# Reshaping a nanobody's loops against a dehydrogenase domain

The target, a 3-hydroxyacyl-CoA dehydrogenase C-terminal domain-containing protein from Alveolata: MGKTCSTSRDTPGFIANRILMPYINEAIFALYENVGTAEDIDKTMKLGTNVPMGPLTLADFVGLDTCLAIMNVLHNDLGDSKYRPCPLLVNYVNAGFLGRKSGRGFYEY

The starting nanobody: QVQLQESGGGLVQAGGSLRLSCAASGTIVSQHEMGWYRQAPGKERELVASIIYLGITNYADSVKGRFTISRDNAKNTVYLQMNSLKPEDTAVYYCAVIKDSTGSLKNATFYWGQGTQVTVSS

Folding the sequences together gives this model.
């Protein structure tokens, strides 16, 4: 069903959604579970993986509503609870904290 | 040391197109957040478009659908394709490299080019 059509979307965008959004969601869970502050989590991941931007900063750049929408798609399509959006992400979106575009997400802009 | 050289500005009629270029040296454009900003007379400098290392882009609402940011990693150059230009787009356009952009940008370091004038006549 929907074989070649469903896989012909922007391939870098599809791979980023499949891997990057769960990575961002796990960082949000770490924040939600008080593993560290947003700054601690971002700094650790930036330094530990030599990337220019930590996952919570990246979430704010992408937009928290976009992150939530993608996690919901992954959760529904893959049927595995490991793709459930973090409750903190849901709460931020409901509060209108959408990231850079709204002036506030995990950080203030 | 980081140097950014903008080019491609000029005078254009409303509805026209321009392509701005930003050649970078002393930094690698694919490894940082790159942005185009603009400043009209008497106004604050505002973000127009940005692109991060993953190739994800953002645009100001006023330019969505008309402007496209892109980069050529081999030439270490960032572009701004500006279509359907309006008189309101008249400004000096600046290229920027934003380093250490984790968090609220308080710890970020901005490196700016000299700017290129874009004037859109009716």
């Amino acid at each position: 069903m929907g074989k070649t059509c469903s896989t012909s979307r922007d391939t870098p965008g599809f791979i980023a959604n499949r891997i990057l959004m769960p990575y961002i969601n796990e960082a949000i869970f770490a924040l939600y579970e008080n593993v560290g502050t947003a700054e601690d989590i971002d700094k650790t991941m930036k330094l530990g993986t030599n990337v220019p931007m930590g996952p919570l900063t990246l979430a704010d750049f992408v937009g928290l509503d976009t992150c939530l929408a993608i996690m919901n798609v992954l959760h529904n399509d893959l049927g595995d609870s490991k793709y459930r959006p973090c409750p903190l992400l849901v709460n931020y979106v409901n509060a209108g904290f959408l990231g850079r575009k709204s002036g506030r997400g995990f950080y203030e802009y | 040391q980081v140097q950014l050289q903008e080019s491609g500005g000029g005078l254009v009629q409303a509805g026209g197109s321009l392509r701005l270029s930003c050649a970078a040296s002393g930094t690698i454009v694919s490894q940082h957040e790159m942005g185009w900003y603009r400043q009209a007379p008497g106004k604050e400098r505002e973000l127009v478009a940005s692109i991060i290392y993953l190739g994800i882009t953002n645009y100001a609402d006023s330019v969505k659908g008309r402007f496209t940011i892109s980069r050529d990693n081999a030439k270490n150059t960032v572009y701004l394709q500006m279509n359907s230009l309006k008189p309101e787009d008249t400004a000096v356009y600046y290229c920027a490299v934003i380093k250490d952009s984790t968090g609220s940008l308080k710890n970020a370091t901005f490196y700016w080019g000299q700017g290129t004038q874009v004037t859109v006549s009716s």

The site combines a hydrophobic patch (target L20, V51, P52, M53, L58, F61 and V62) with charged and aromatic residues, including target E39, K43, K46, R100, Y107 and Y109. The nanobody covers the patch with I52, Y53, L54 and I56 from its CDR2 loop. Its CDR1 residue E33 forms a salt bridge with target R100, while CDR3 reaches target T57, R100 and Y109. Numbering runs sequentially along each chain, without an antibody scheme.

All structures and binding changes here are computed predictions, not measurements. Each candidate is built on the working design, the best one so far.

## Candidate 1

Y53->R and L54->A versus the working design: a large predicted advantage to the working design. Arginine keeps the tyrosine's contact with target P52 but loses V51, and alanine gives up the leucine's hold on target L20 and L58. Uncovering hydrophobic surface is the likely cost. Binder K64 also ends up near the similarly charged target K101.

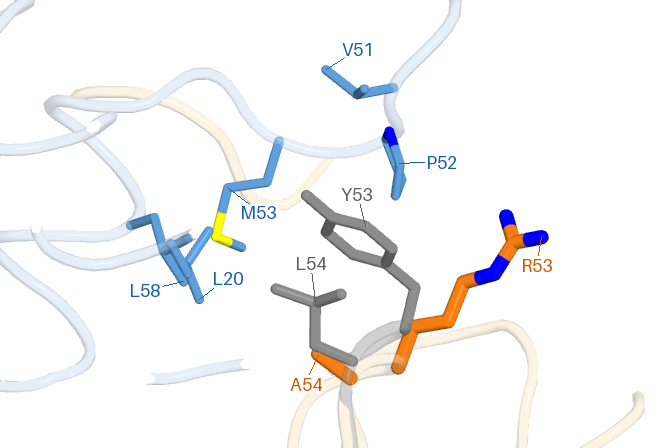
Y53->R and L54->A near target L20, V51, P52 and L58, with old side chains gray, new ones orange and target residues blue. These views use one predicted model apiece and draw its polar contacts as dashes; the text follows the consensus of the predictions, so the two can differ.

## Candidate 2

Against the working design, E33->R with I56->L is predicted to make a far poorer binder. No reliable placement emerges, so the new contacts are unknown. Reversing the charge that paired with target R100 looks more disruptive than exchanging hydrophobic residues beside target F61 and V62, but neither is tested alone.

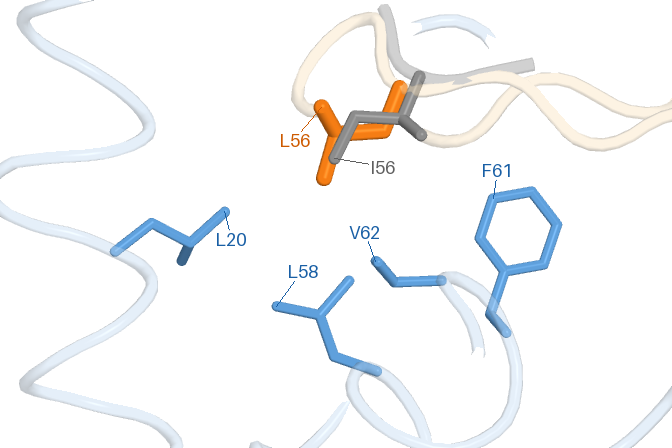
I56->L beside target L20, L58, F61 and V62.

## Candidate 3

The binder with D100->Q and L105->Q is expected to underperform the working design badly. Position 100 stays peripheral, but glutamine at 105 loses the leucine's contact with target R100. The nanobody shifts, and its I56 leaves target V62, suggesting that changes in CDR3 can unsettle CDR2.

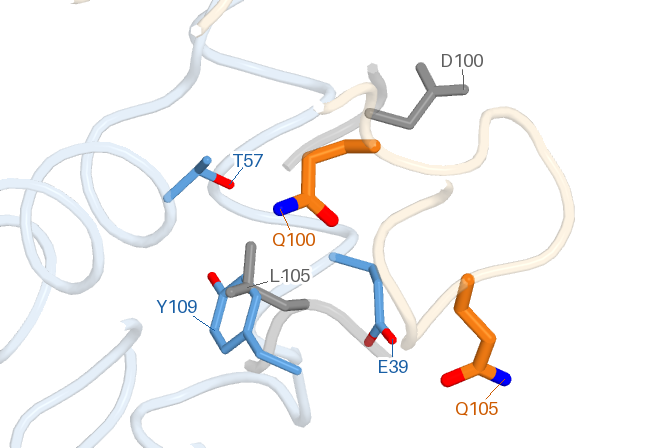
D100->Q and L105->Q near target E39, T57 and Y109, with the old binder overlaid on the new pose.

## Candidate 4

S50->H, T102->V and S104->A versus the working design: the prediction favors the working design. Histidine adds packing against target F61 and a hydrogen bond to target R100. Valine trades threonine's scattered light contacts for target E39, and alanine only grazes target Y107. These contacts do not explain the decline.

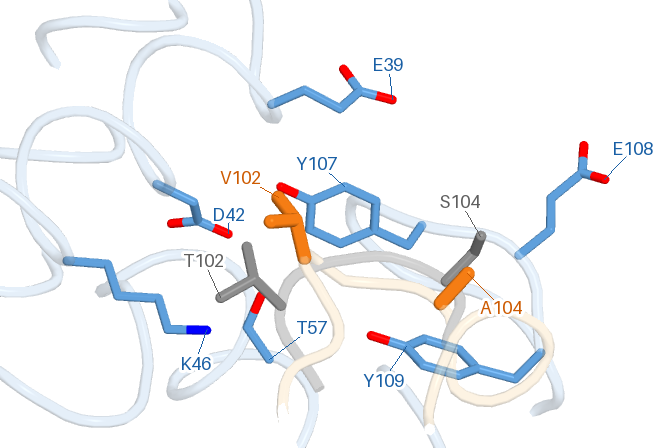
T102->V and S104->A among target E39, K46 and Y107.

## Candidate 5

Against the working design, S50->I with T102->H is predicted to give a much poorer binder. Isoleucine settles against target F61, while histidine merely brushes target K46. Binder G103 loses its backbone hydrogen bonds to target T57 and Y109, which may outweigh the added packing.

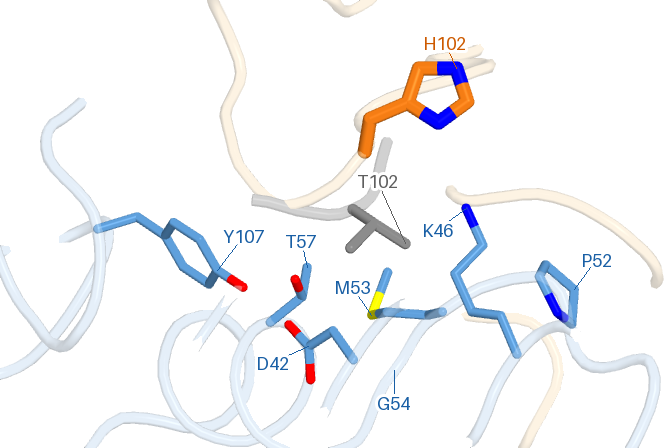
T102->H near target D42, K46, T57 and Y107.

## Candidate 6

The binder with Q31->D and S104->K falls short of the working design in modelled binding. Position 31 still only skims target P52, while lysine gains a salt bridge with target E39 and leans on target Y107. The contacts leave the loss unexplained: a new salt bridge is no guarantee of improvement.

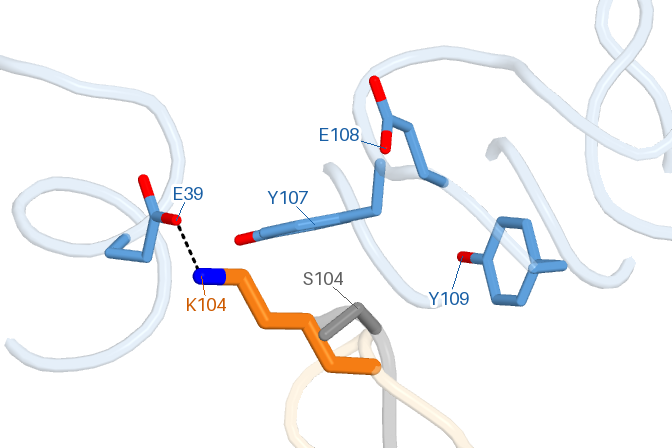
S104->K beside target E39, Y107, E108 and Y109.

## Candidate 7

S101->T, T102->S and G103->L versus the working design: the computed advantage stays with the working design. Position 101 keeps its faint contacts. Leucine meets target E39 but lacks glycine's backbone bonds to target T57 and Y109, although the new serine picks up T57. The loop may need glycine's small size or flexibility.

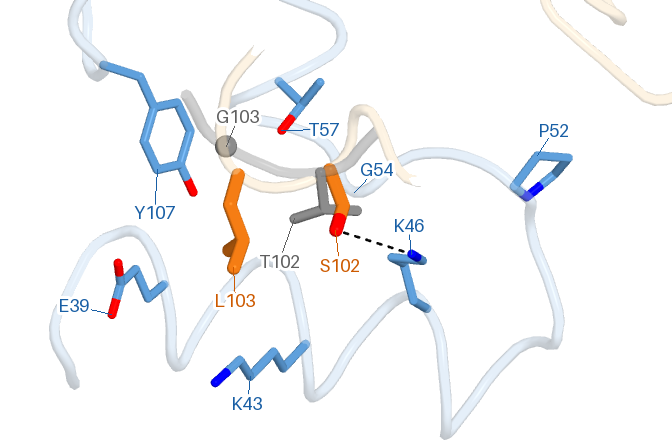
T102->S and G103->L near target E39, K46 and T57.

## Candidate 8

Against the working design, I52->D with L105->F is predicted to leave a far weaker binder, with no dependable pose. Aspartate puts a charge where isoleucine lay against target M53 and F61, and burying charge is usually costly. The larger ring at 105, where leucine met target R100, could also contribute.

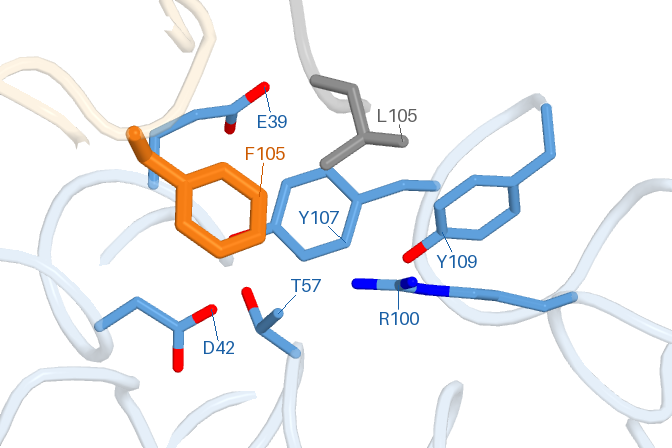
L105->F overlaid on the earlier pose, near target R100, Y107 and Y109.

## Candidate 9

The binder with S50->T and S104->I is expected to trail the working design. Glancing contacts with target F61 and Y107 become closer packing, but binder G103 loses its hydrogen bond to target Y109. Every larger residue tried at 50 accompanies a decline, hinting at limited room there.

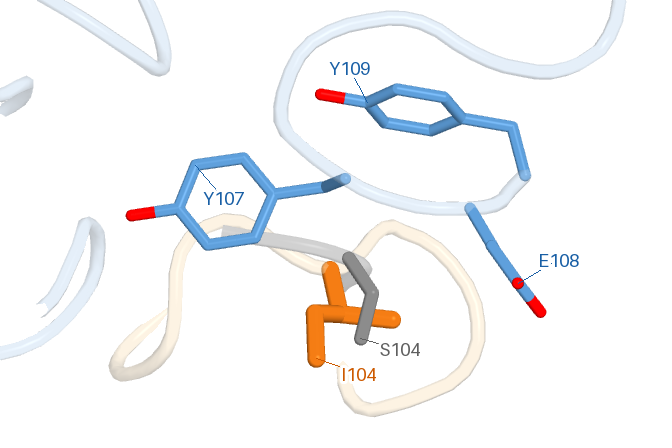
S104->I beside target Y107, E108 and Y109.

## Candidate 10

T102->I and S104->A versus the working design: roughly a tie in predicted binding, so the starting sequence stays. Isoleucine rests against target K43, and alanine keeps serine's light contacts. The bond from binder G103 to target Y109 disappears again, so it seems dispensable.

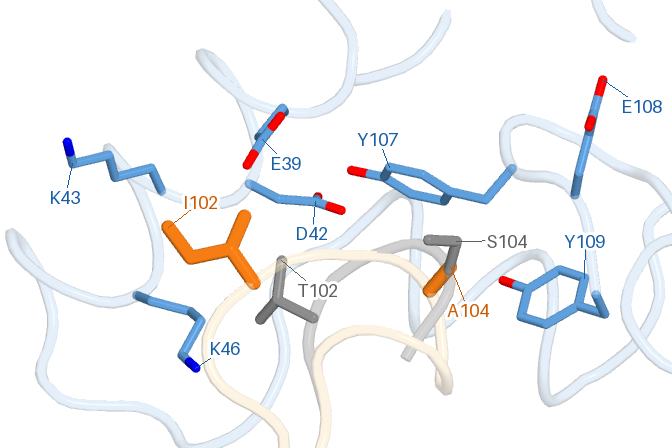
T102->I and S104->A near target K43, Y107 and Y109.

## Candidate 11

Against the working design, Q31->R with N58->R is predicted to make a better binder, and both replacements carry forward. R31 makes fuller contact with target P52. R58 gives up asparagine's hydrogen bond to the backbone of target F61, but lies against both that residue and target R100. Arginine's long chain and flat tip may supply enough packing to offset the neighboring positive charge, though either replacement could drive the gain.

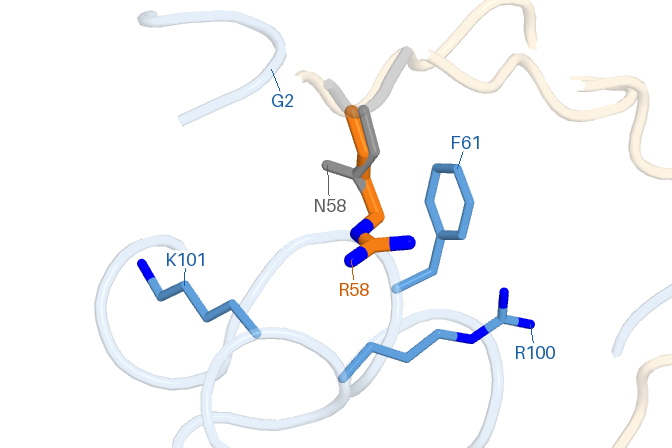
N58->R beside target F61, R100 and K101.

## Candidate 12

The binder with T57->S and S101->Y is predicted to outbind the working design, and takes its place. Binder position 57 remains marginal. Y101 turns a faint touch on target M53 into packing, and its backbone hydrogen-bonds to target K46. Aromatic rings suit methionine, which may help compensate as binder Y53 and G103 lose hydrogen bonds to target M53 and Y109, respectively.

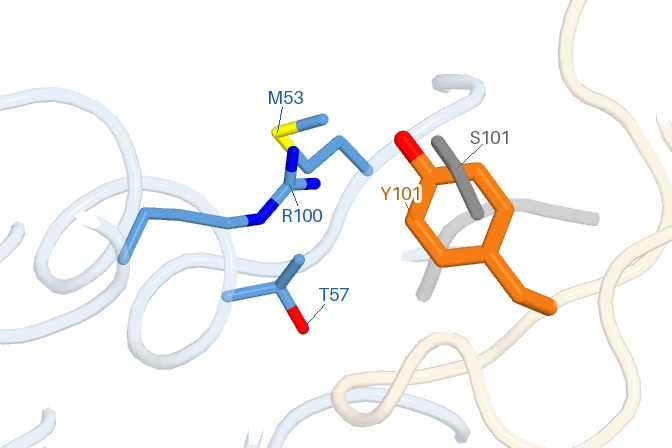
S101->Y near target M53, T57 and R100.

## Candidate 13

Y53->F, R58->N and Y101->P versus the working design: the modelled advantage goes to the working design. Phenylalanine keeps the contacts with target V51, P52 and M53. Asparagine regains its bond to target F61 but leaves target R100, while proline keeps the bond to target K46 but leaves target M53. The pose shifts, and lost packing is a plausible cause of the decline.

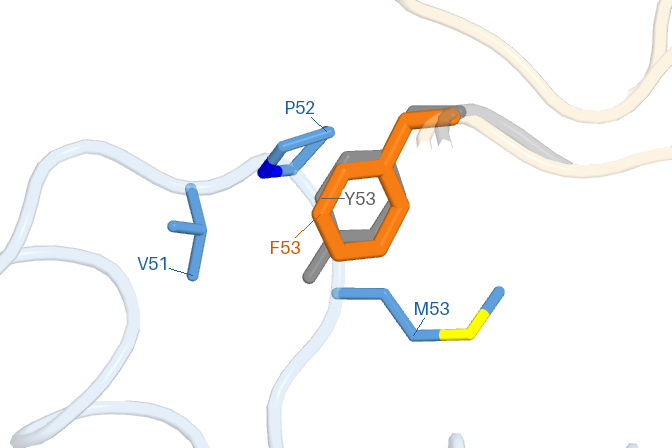
Y53->F against target V51, P52 and M53.

## Candidate 14

Against the working design, I28->S, H32->N and T102->N are predicted to yield a better binder, and all three are kept. Positions 28 and 32 make no lasting target contact before or after. Position 102 exchanges packing against target K43 for a hydrogen bond to the backbone of target E39. That suits an amide side chain, although indirect effects from CDR1 remain possible.

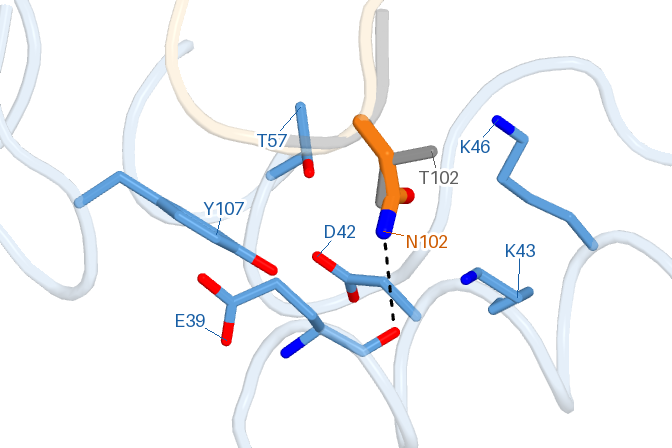
T102->N among target E39, D42, K43 and K46.

## Candidate 15

The binder with R58->I and S104->R is computed to underperform the working design. Isoleucine retains target F61 but loses target R100. Arginine stays against target Y107, swapping serine's hydrogen bond to the backbone of target E108 for a salt bridge with target E39. Neither that bridge nor a new contact between binder Y101 and target T57 appears to repay the losses.

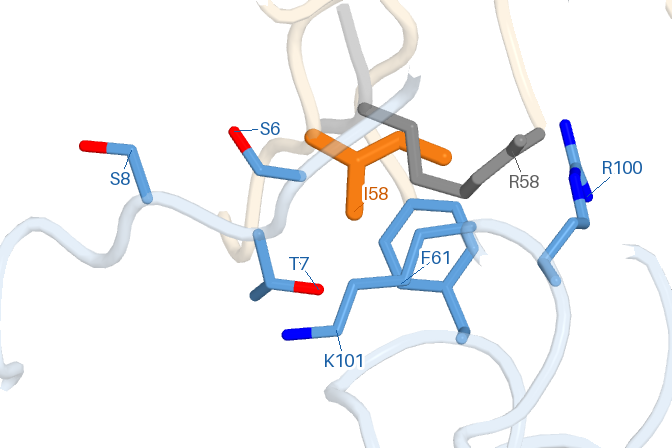
R58->I near target F61, R100 and K101.

## Candidate 16

I56->R, Y101->F and N102->Y versus the working design: the prediction heavily favors the working design. Arginine hydrogen-bonds to target N17 but leaves V62, phenylalanine moves from target M53 to K43 and L47, and tyrosine touches target E39 without asparagine's hydrogen bond. Binder S50 and G103 also lose their contacts with target F61 and T57, so the damage probably spans both loops.

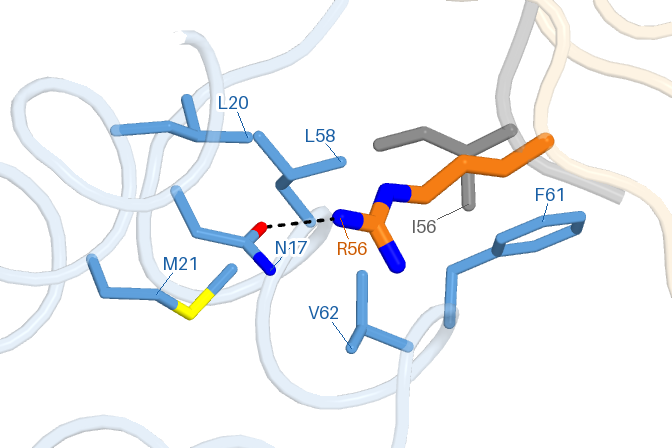
I56->R among target N17, L20, F61 and V62.

## Candidate 17

Against the working design, I52->W, S57->I and S104->I are predicted to produce a much poorer binder, whose position on the target is uncertain. Tryptophan may be too bulky for isoleucine's place against target M53 and F61. Taken with the earlier aspartate, this suggests that both size and polarity matter at 52, although neither candidate isolates it.

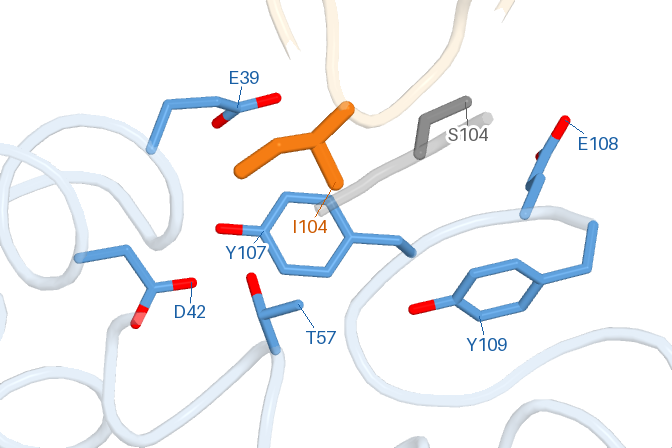
S104->I superimposed on the earlier pose, beside target Y107, E108 and Y109.

## Candidate 18

The binder with N102->D and G103->L is expected to bind less well than the working design. Aspartate loses the bond to the backbone of target E39, perhaps because it lacks asparagine's donor group. Leucine reaches target K43 and K46 but forfeits glycine's bond to target T57, while binder S104 and L105 lose their packing against target Y107 and R100.

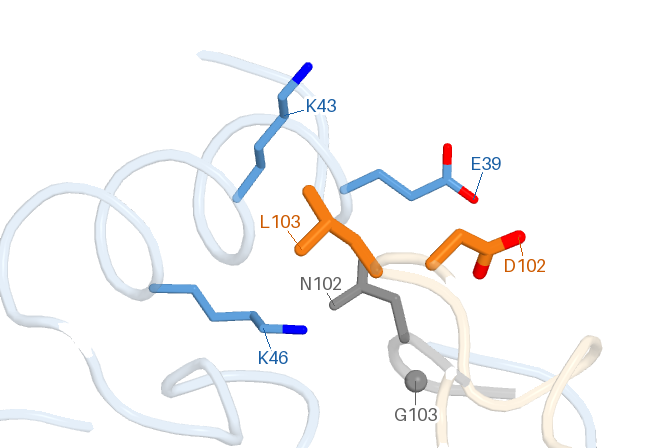
N102->D and G103->L near target E39, K43 and K46, with the old binder overlaid on the new pose.

## The resulting design

The best design overall is candidate 14: QVQLQESGGGLVQAGGSLRLSCAASGTSVSRNEMGWYRQAPGKERELVASIIYLGISRYADSVKGRFTISRDNAKNTVYLQMNSLKPEDTAVYYCAVIKDYNGSLKNATFYWGQGTQVTVSS

It carries I28->S, Q31->R, H32->N, T57->S, N58->R, S101->Y and T102->N. Its interface is confidently modelled, and it is predicted to bind far better than the starting nanobody.

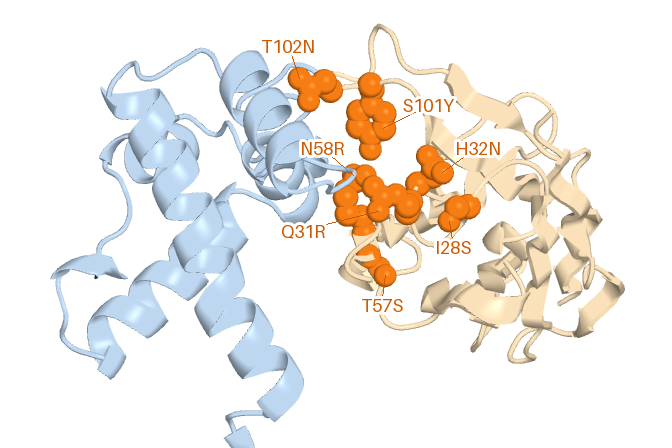
The whole complex, with the target pale blue, the binder pale orange and the changed side chains as orange spheres.

## What this target wants

Because replacements always come in groups, preferences at single positions are inferences. The predictions favor a hydrophobic CDR2: binder I52, L54 and I56 supply medium aliphatic side chains over target L20, M53, L58, F61 and V62, and binder Y53 lays a ring along target V51 to M53. Around target R100, they favor an acid at binder position 33, leucine at 105 and, despite its charge, arginine at 58. Another arginine at binder position 31 covers target P52 and hydrogen-bonds to the backbone of target N50.

In CDR3, they favor tyrosine at 101 against target M53, followed by compact residues that make hydrogen bonds: asparagine at 102 to the backbone of target E39, glycine at 103 to target T57, and serine at 104 to the backbone of target E108.

The predictions argue against charge in CDR2's hydrophobic positions, charge reversal at binder position 33, extra bulk at 50, 52 or 103, and basic residues at 104, even when these form a salt bridge.